Client: How does a nanobody grip a site made of exposed tryptophans, a methionine and loops rich in small polar residues?

Consultant: It has to cover greasy surfaces while satisfying nearby hydrogen-bonding groups. That is the problem posed by this secreted protein from Actinomycetes. The structures here are computed, and every effect on binding is a judgment from those models, not a measurement.

Client: The target sequence is MRKTLAAAATLGLATLGVLVPASGAQASAACDNAWHSAASGYFYAYDYDNCSGQLGRDADNDAHWADSSGAFQGGDNDDAQSLLHKGTSGMAVKVYQHANYGGGHACLAKSEYYMSDLSGHKFSNGAWVNASISSHKWVWHADCGKFLDS

The starting nanobody is QVQLQESGGGLVQAGGSLRLSCTTSGLISSILFVSWFRQAPGEEREFVGAIIWRTGTTDYADSVKGRFTISRDNAKNTFYLQMNSLKTEDTAVYYCAAHTDTSRYGNIEGAYWGQGTQVTVSS

Backbone model:
Amino acid sequence: MRKTLAAAATLGLATLGVLVPASGAQASAACDNAWHSAASGYFYAYDYDNCSGQLGRDADNDAHWADSSGAFQGGDNDDAQSLLHKGTSGMAVKVYQHANYGGGHACLAKSEYYMSDLSGHKFSNGAWVNASISSHKWVWHADCGKFLDS
Amino acid sequence: QVQLQESGGGLVQAGGSLRLSCTTSGLISSILFVSWFRQAPGEEREFVGAIIWRTGTTDYADSVKGRFTISRDNAKNTFYLQMNSLKTEDTAVYYCAAHTDTSRYGNIEGAYWGQGTQVTVSS
């Protein structure tokens, strides 16, 4: 099922103090706005849910979010809680648990647009994705194995 | 350093088939993969599918999977997009693009592009 960017779900009925796990596919007005204003050709990662607190953006691969080179550096490692895909090549973005494309993995396809909340999502090896991404690579869909989806 | 030229577009009835060609020339040894894109008036360019140069492996957008097939004729340096079971929503200008070792993976603007060929699917 493809996420439609035009739909904005109203979350105002959620009971205070009890967080129903938001599906990763739920529309987010903040992520919709971020997607429309984002530069084409880039993958974005954010420190907070709802595409808030941009860590970086990249049109290329980054084998080490922790090192001092590349679009993601230092403290960006293990920080991402939301992601956004505005690439234009047709490739998916495969995110990895460890540096050098190691550990568990999962892909964000262009057709998903964004993941407004990585909570509750797991890599291919069962580890949690939220605040656990250390590298990423642009790949074809056949190389994904697992997709982040709603 | 890579030149591409599409051909084979035209008018076709819904349910019909059409084969597009993408002829490559120049520094073709630098090509990593060739992609097909399409663009309808007033819409953003949409990925259709790709073929990896060395292996012949293909990838497709969901909207065309099962209906479109990409292939290559090595002797002619030509790539084909076979479009079957065409629908009116497939109406667009179709482009091929070559991605080289200097292209950015996420950003298609660094690829070499053809001029495009019009496909019109009538009901």

How do they meet?

Consultant: Numbering runs sequentially along each chain, with no antibody scheme. Binder F33, F47, A50, I52 and D59 gather around target W140, while CDR3 hydrogen-bonds through its backbone to target A59, T88 and S89. This design is our first baseline, and each mutant is built on and compared with the baseline of the moment.

Client: Would you expect G106A, in CDR3, to help the binder engage?

Consultant: No, it should hinder engagement. Alanine keeps glycine's backbone pairing with target A59 and T88, adds pairing with S89 and contacts A59 and W138. However, binder N107 loses target G41, and binder I108 stops packing against target T88. Even a methyl group may displace the neighboring loop.

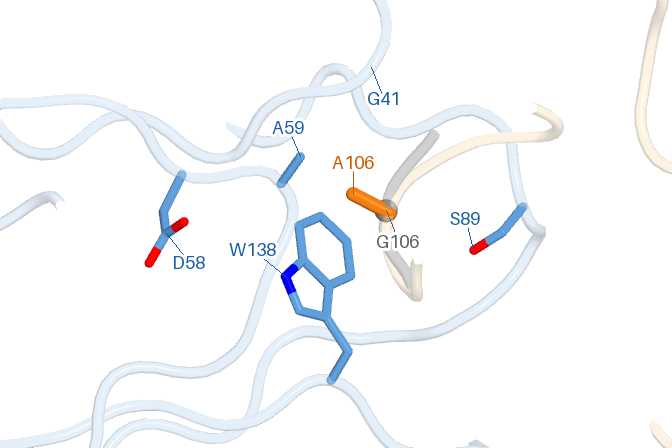
G106A near target A59, S89 and W138, with the old side chain gray, the new one orange and target residues blue. Throughout, dashed lines are the polar contacts of just the one model drawn; the description keeps to bonds found in a majority of the models.

Client: If CDR2 carried A50M, would binding get stronger?

Consultant: No, it is predicted to weaken. Methionine touches target W140 as alanine does, but binder I52 loses that ring, and binder G106 loses a hydrogen bond to target T88. The longer side chain probably crowds the space.

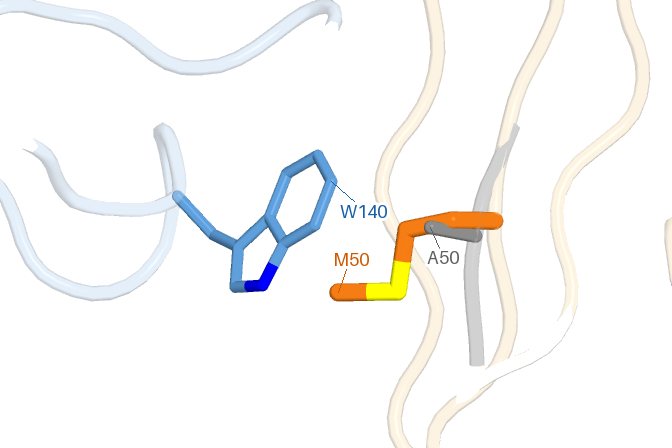
A50M beside target W140.

Client: Are I52L and D59Y, both in CDR2, bad news?

Consultant: No, the prediction is neutral. Leucine only grazes target W140, which isoleucine packs against. Tyrosine keeps W140 and trades aspartate's hydrogen bonds to target H141 for one to D143, also touching A142. CDR3 gains bonds to target D60 and T88. Gains and losses may cancel, so the baseline stays.

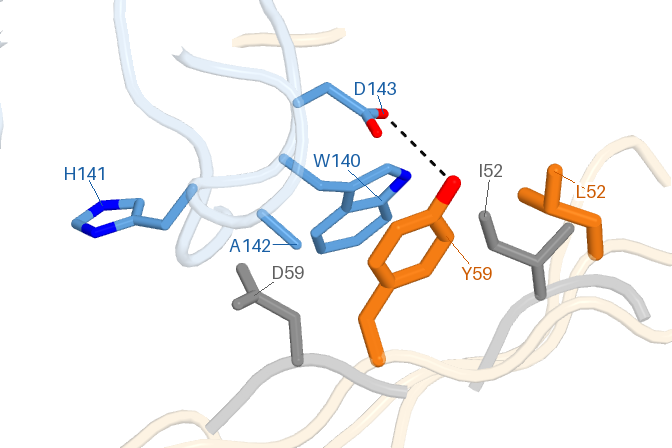
I52L and D59Y near target W140, H141, A142 and D143.

Client: Should D59P, Y105F and G106S together help engagement?

Consultant: No, they should hinder it severely, and no reliable complex emerges. Proline cannot reproduce aspartate's side-chain bonds to target H141, and serine adds bulk where CDR3 meets target A59. Either could matter, but neither can be separated from the change at binder 105.

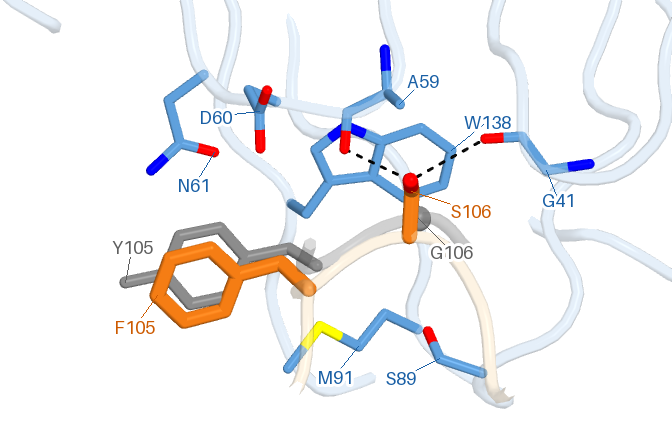
Y105F and G106S near target A59, N61, S89 and W138.

Client: With Y105F alone, would binding strengthen?

Consultant: Yes, it is predicted to strengthen. Phenylalanine keeps the backbone bonds to target A59 and S89 and the packing on W138, though contact with N61 and M91 fades. Tyrosine's hydroxyl has no evident partner, so removing it may spare the cost of burying a polar group. This becomes the baseline.

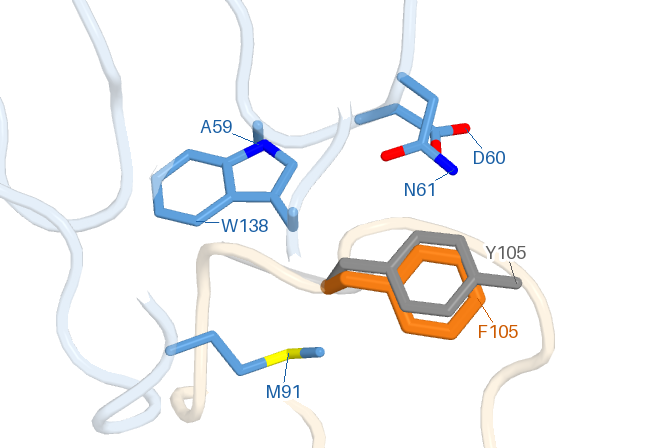
Y105F among target A59, N61, M91 and W138.

Client: Do A50L and I108D spell trouble?

Consultant: Yes, predicted binding suffers badly, with no dependable placement. Leucine may crowd target W140, as methionine seems to. In CDR3, aspartate puts a charge where isoleucine lies against target T88 and S89. Either or both could be responsible.

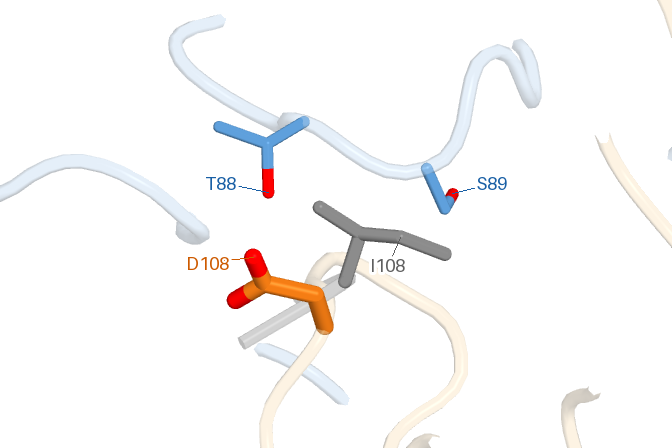
I108D beside target T88 and S89.

Client: Would you expect T102E and N107T, in CDR3, to help?

Consultant: Yes, they should help. Binder 102 makes no lasting contact either way, and threonine touches target G41 as asparagine does. Binder F105 regains target N61 and M91, and binder R104 meets target A59, although binder G106 loses a bond to target T88. The loop may settle better, but neither mutation is isolated. Both join the baseline.

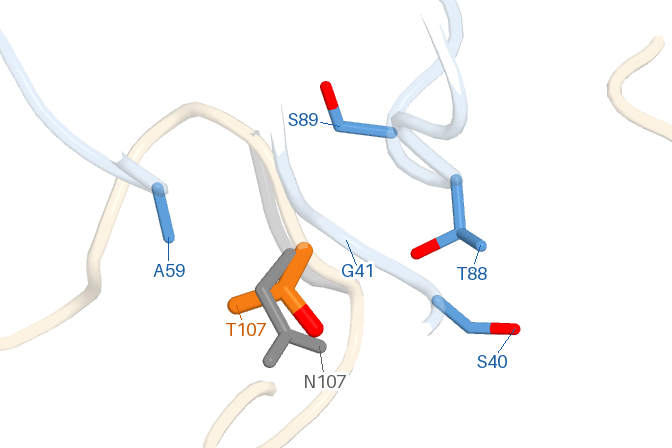
N107T near target G41, A59, T88 and S89.

Client: If it carried D59L, F105Y and I108Y, would it bind more tightly?

Consultant: No, it is expected to weaken sharply, and the pose becomes uncertain. Leucine cannot hydrogen-bond to target H141, the less favored hydroxyl returns near target W138, and a large ring replaces isoleucine against target T88. The starting design docks with Y105, so that reversal alone is an unlikely explanation.

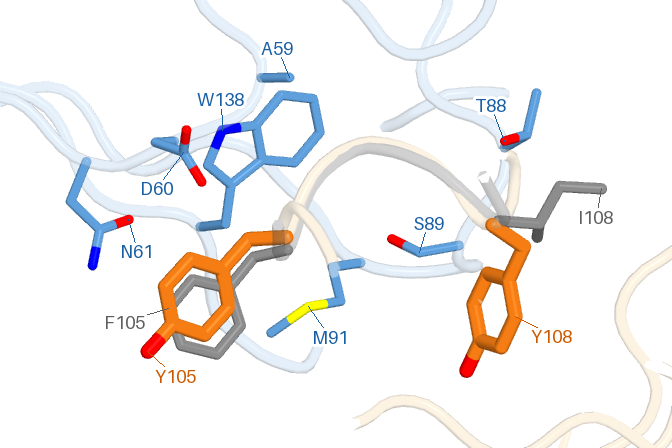
F105Y and I108Y near target T88, S89, M91 and W138.

Client: Are W53P and R54S, in CDR2, bad news?

Consultant: Yes, modelled binding suffers. Neither position holds the target before or after, yet binder F33 loses target M91. Proline restricts the backbone and might reshape CDR2, indirectly disturbing nearby CDR1.

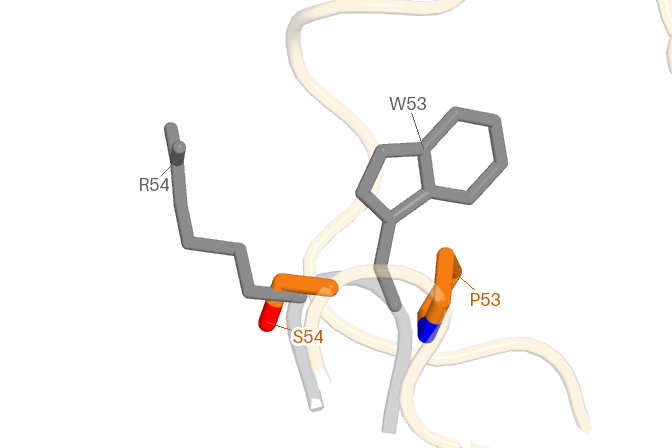
W53P and R54S, with no target residue close enough to draw.

Client: Should V34M, in CDR1, help engagement?

Consultant: No, it should hinder it. Neither valine nor methionine steadily touches the target, and binder R104 even gains a salt bridge to target D60. The contacts do not explain this loss.

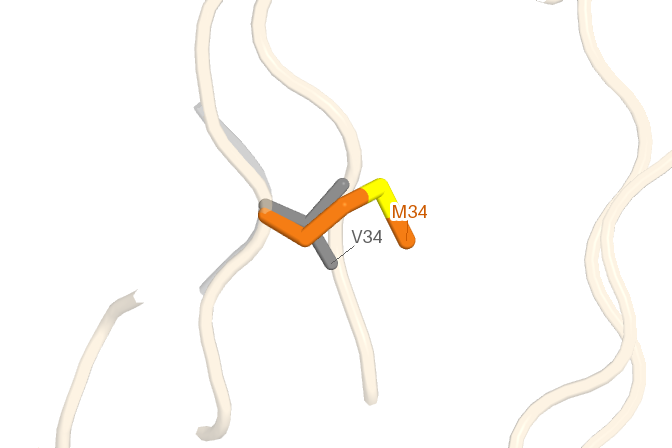
V34M, with no target residue close enough to draw.

Client: Would S35I with G106R make binding stronger?

Consultant: No, the model has it much weaker, with no trustworthy pose. Isoleucine enlarges a CDR1 serine that skims target W140. Arginine adds bulk and charge where glycine pairs with the backbone of target A59, T88 and S89. Crowding there would fit the G106A result, though S35I may contribute.

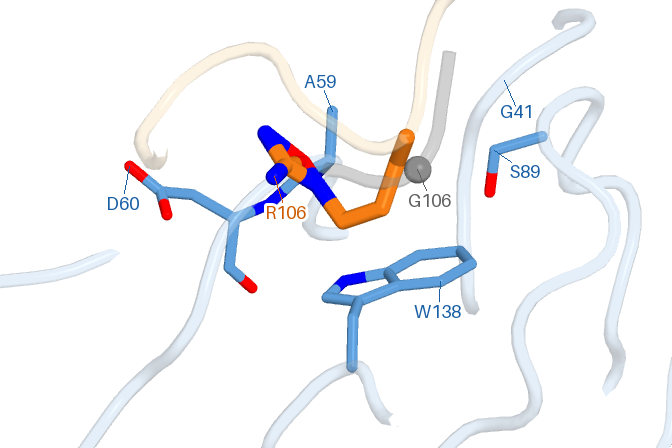
G106R near target G41, A59, D60, S89 and W138.

Client: Are D101P, R104G and T107S hard on binding?

Consultant: Yes, it is predicted to fall steeply. Binder 101 stays out of contact, serine keeps threonine's contact with target G41, and binder G106 regains a bond to target T88. But glycine only brushes target A59, which arginine rests against, and offers no charge to acidic D60. The new proline and glycine may also alter CDR3's shape.

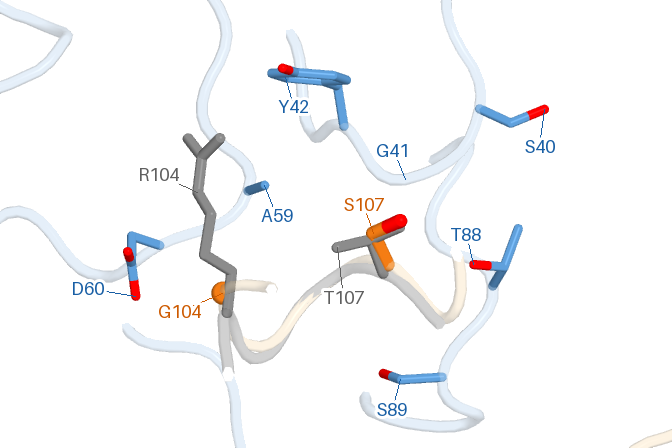
R104G and T107S near target G41, A59, D60 and T88.

Client: Would you expect S35G, D59N and F105M to help?

Consultant: No, predicted engagement seems unaffected. Glycine gives up serine's faint touch on target W140, and asparagine keeps W140 but loses H141. Methionine preserves phenylalanine's backbone bonds and covers target M91 and W138, though not N61, suggesting a ring is not essential. Binder T107 gains a bond to target T88, while binder F33 and R104 lose packing. The baseline stands.

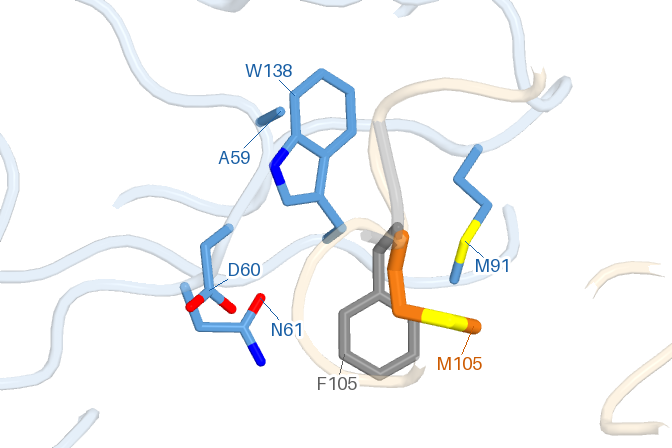
F105M among target A59, N61, M91 and W138.

Client: With I52V, H99Y and G110T, would binding get stronger?

Consultant: Yes, it is expected to. Valine touches target W140 more lightly than isoleucine. In CDR3, tyrosine skims target S89 as histidine does, and binder 110 stays out of contact. Binder F105 loses target N61, and binder T107 loosens from target G41. The contacts leave the gain unexplained, and all three mutations enter the baseline together.

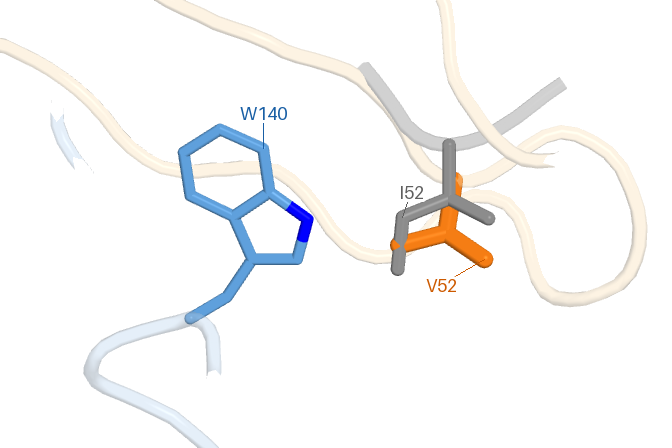
I52V beside target W140.

Client: Are V52G, T107L and I108T bad news?

Consultant: Yes, predicted binding suffers heavily. Glycine abandons target W140. Leucine presses on target G41 and A59, which threonine only brushes, and T108 adds hydrogen bonds to isoleucine's packing on target T88. Binder G106 gains a bond to target T88 but loses its pairing with S89. The added contacts may come with a shifted loop.

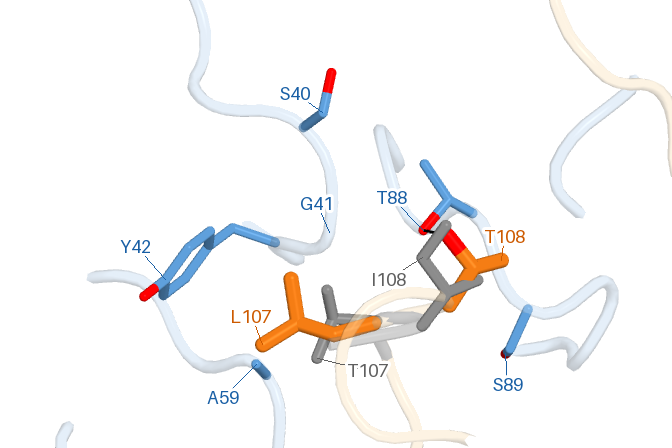
T107L and I108T near target G41, A59, T88 and S89.

Client: Which design comes out best overall?

Consultant: The one carrying I52V, H99Y, T102E, Y105F, N107T and G110T. It is predicted to bind far better than the start, with a confidently modelled interface.

Its sequence is QVQLQESGGGLVQAGGSLRLSCTTSGLISSILFVSWFRQAPGEEREFVGAIVWRTGTTDYADSVKGRFTISRDNAKNTFYLQMNSLKTEDTAVYYCAAYTDESRFGTIETAYWGQGTQVTVSS

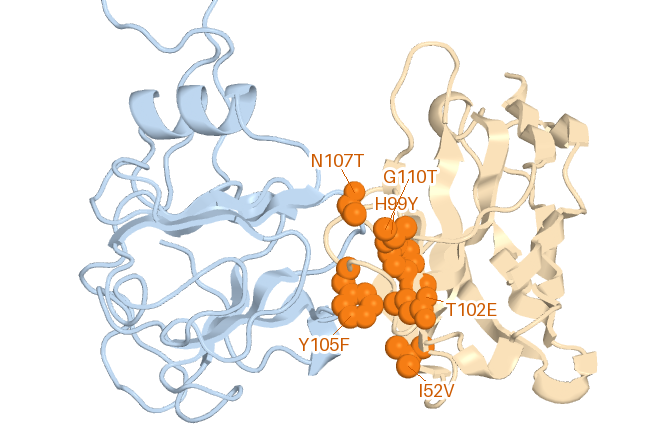
The final complex, with the target pale blue, the binder pale orange and side chains that differ from the start as orange spheres.

Client: So what does this target want?

Consultant: The predictions favor aromatic binder residues F33, F37 and F47 over target S89, G90, M91 and W140, with a small alanine at binder 50. Binder D59 suits target H141, although tyrosine and asparagine pass in combination.

In CDR3, they favor R104 near target A59 and D60, a nonpolar side chain at 105, preferably phenylalanine, against target M91 and W138, and glycine at 106 for backbone pairing. Compact T107 and hydrophobic I108 beside target T88 complete the loop, though that evidence comes from combined mutations.

They argue against bulk at binder 50 and 106 and, less certainly, against replacing I108 or adding prolines to the loops. Extra contacts alone do not promise better predicted binding, and positions away from the target can still matter.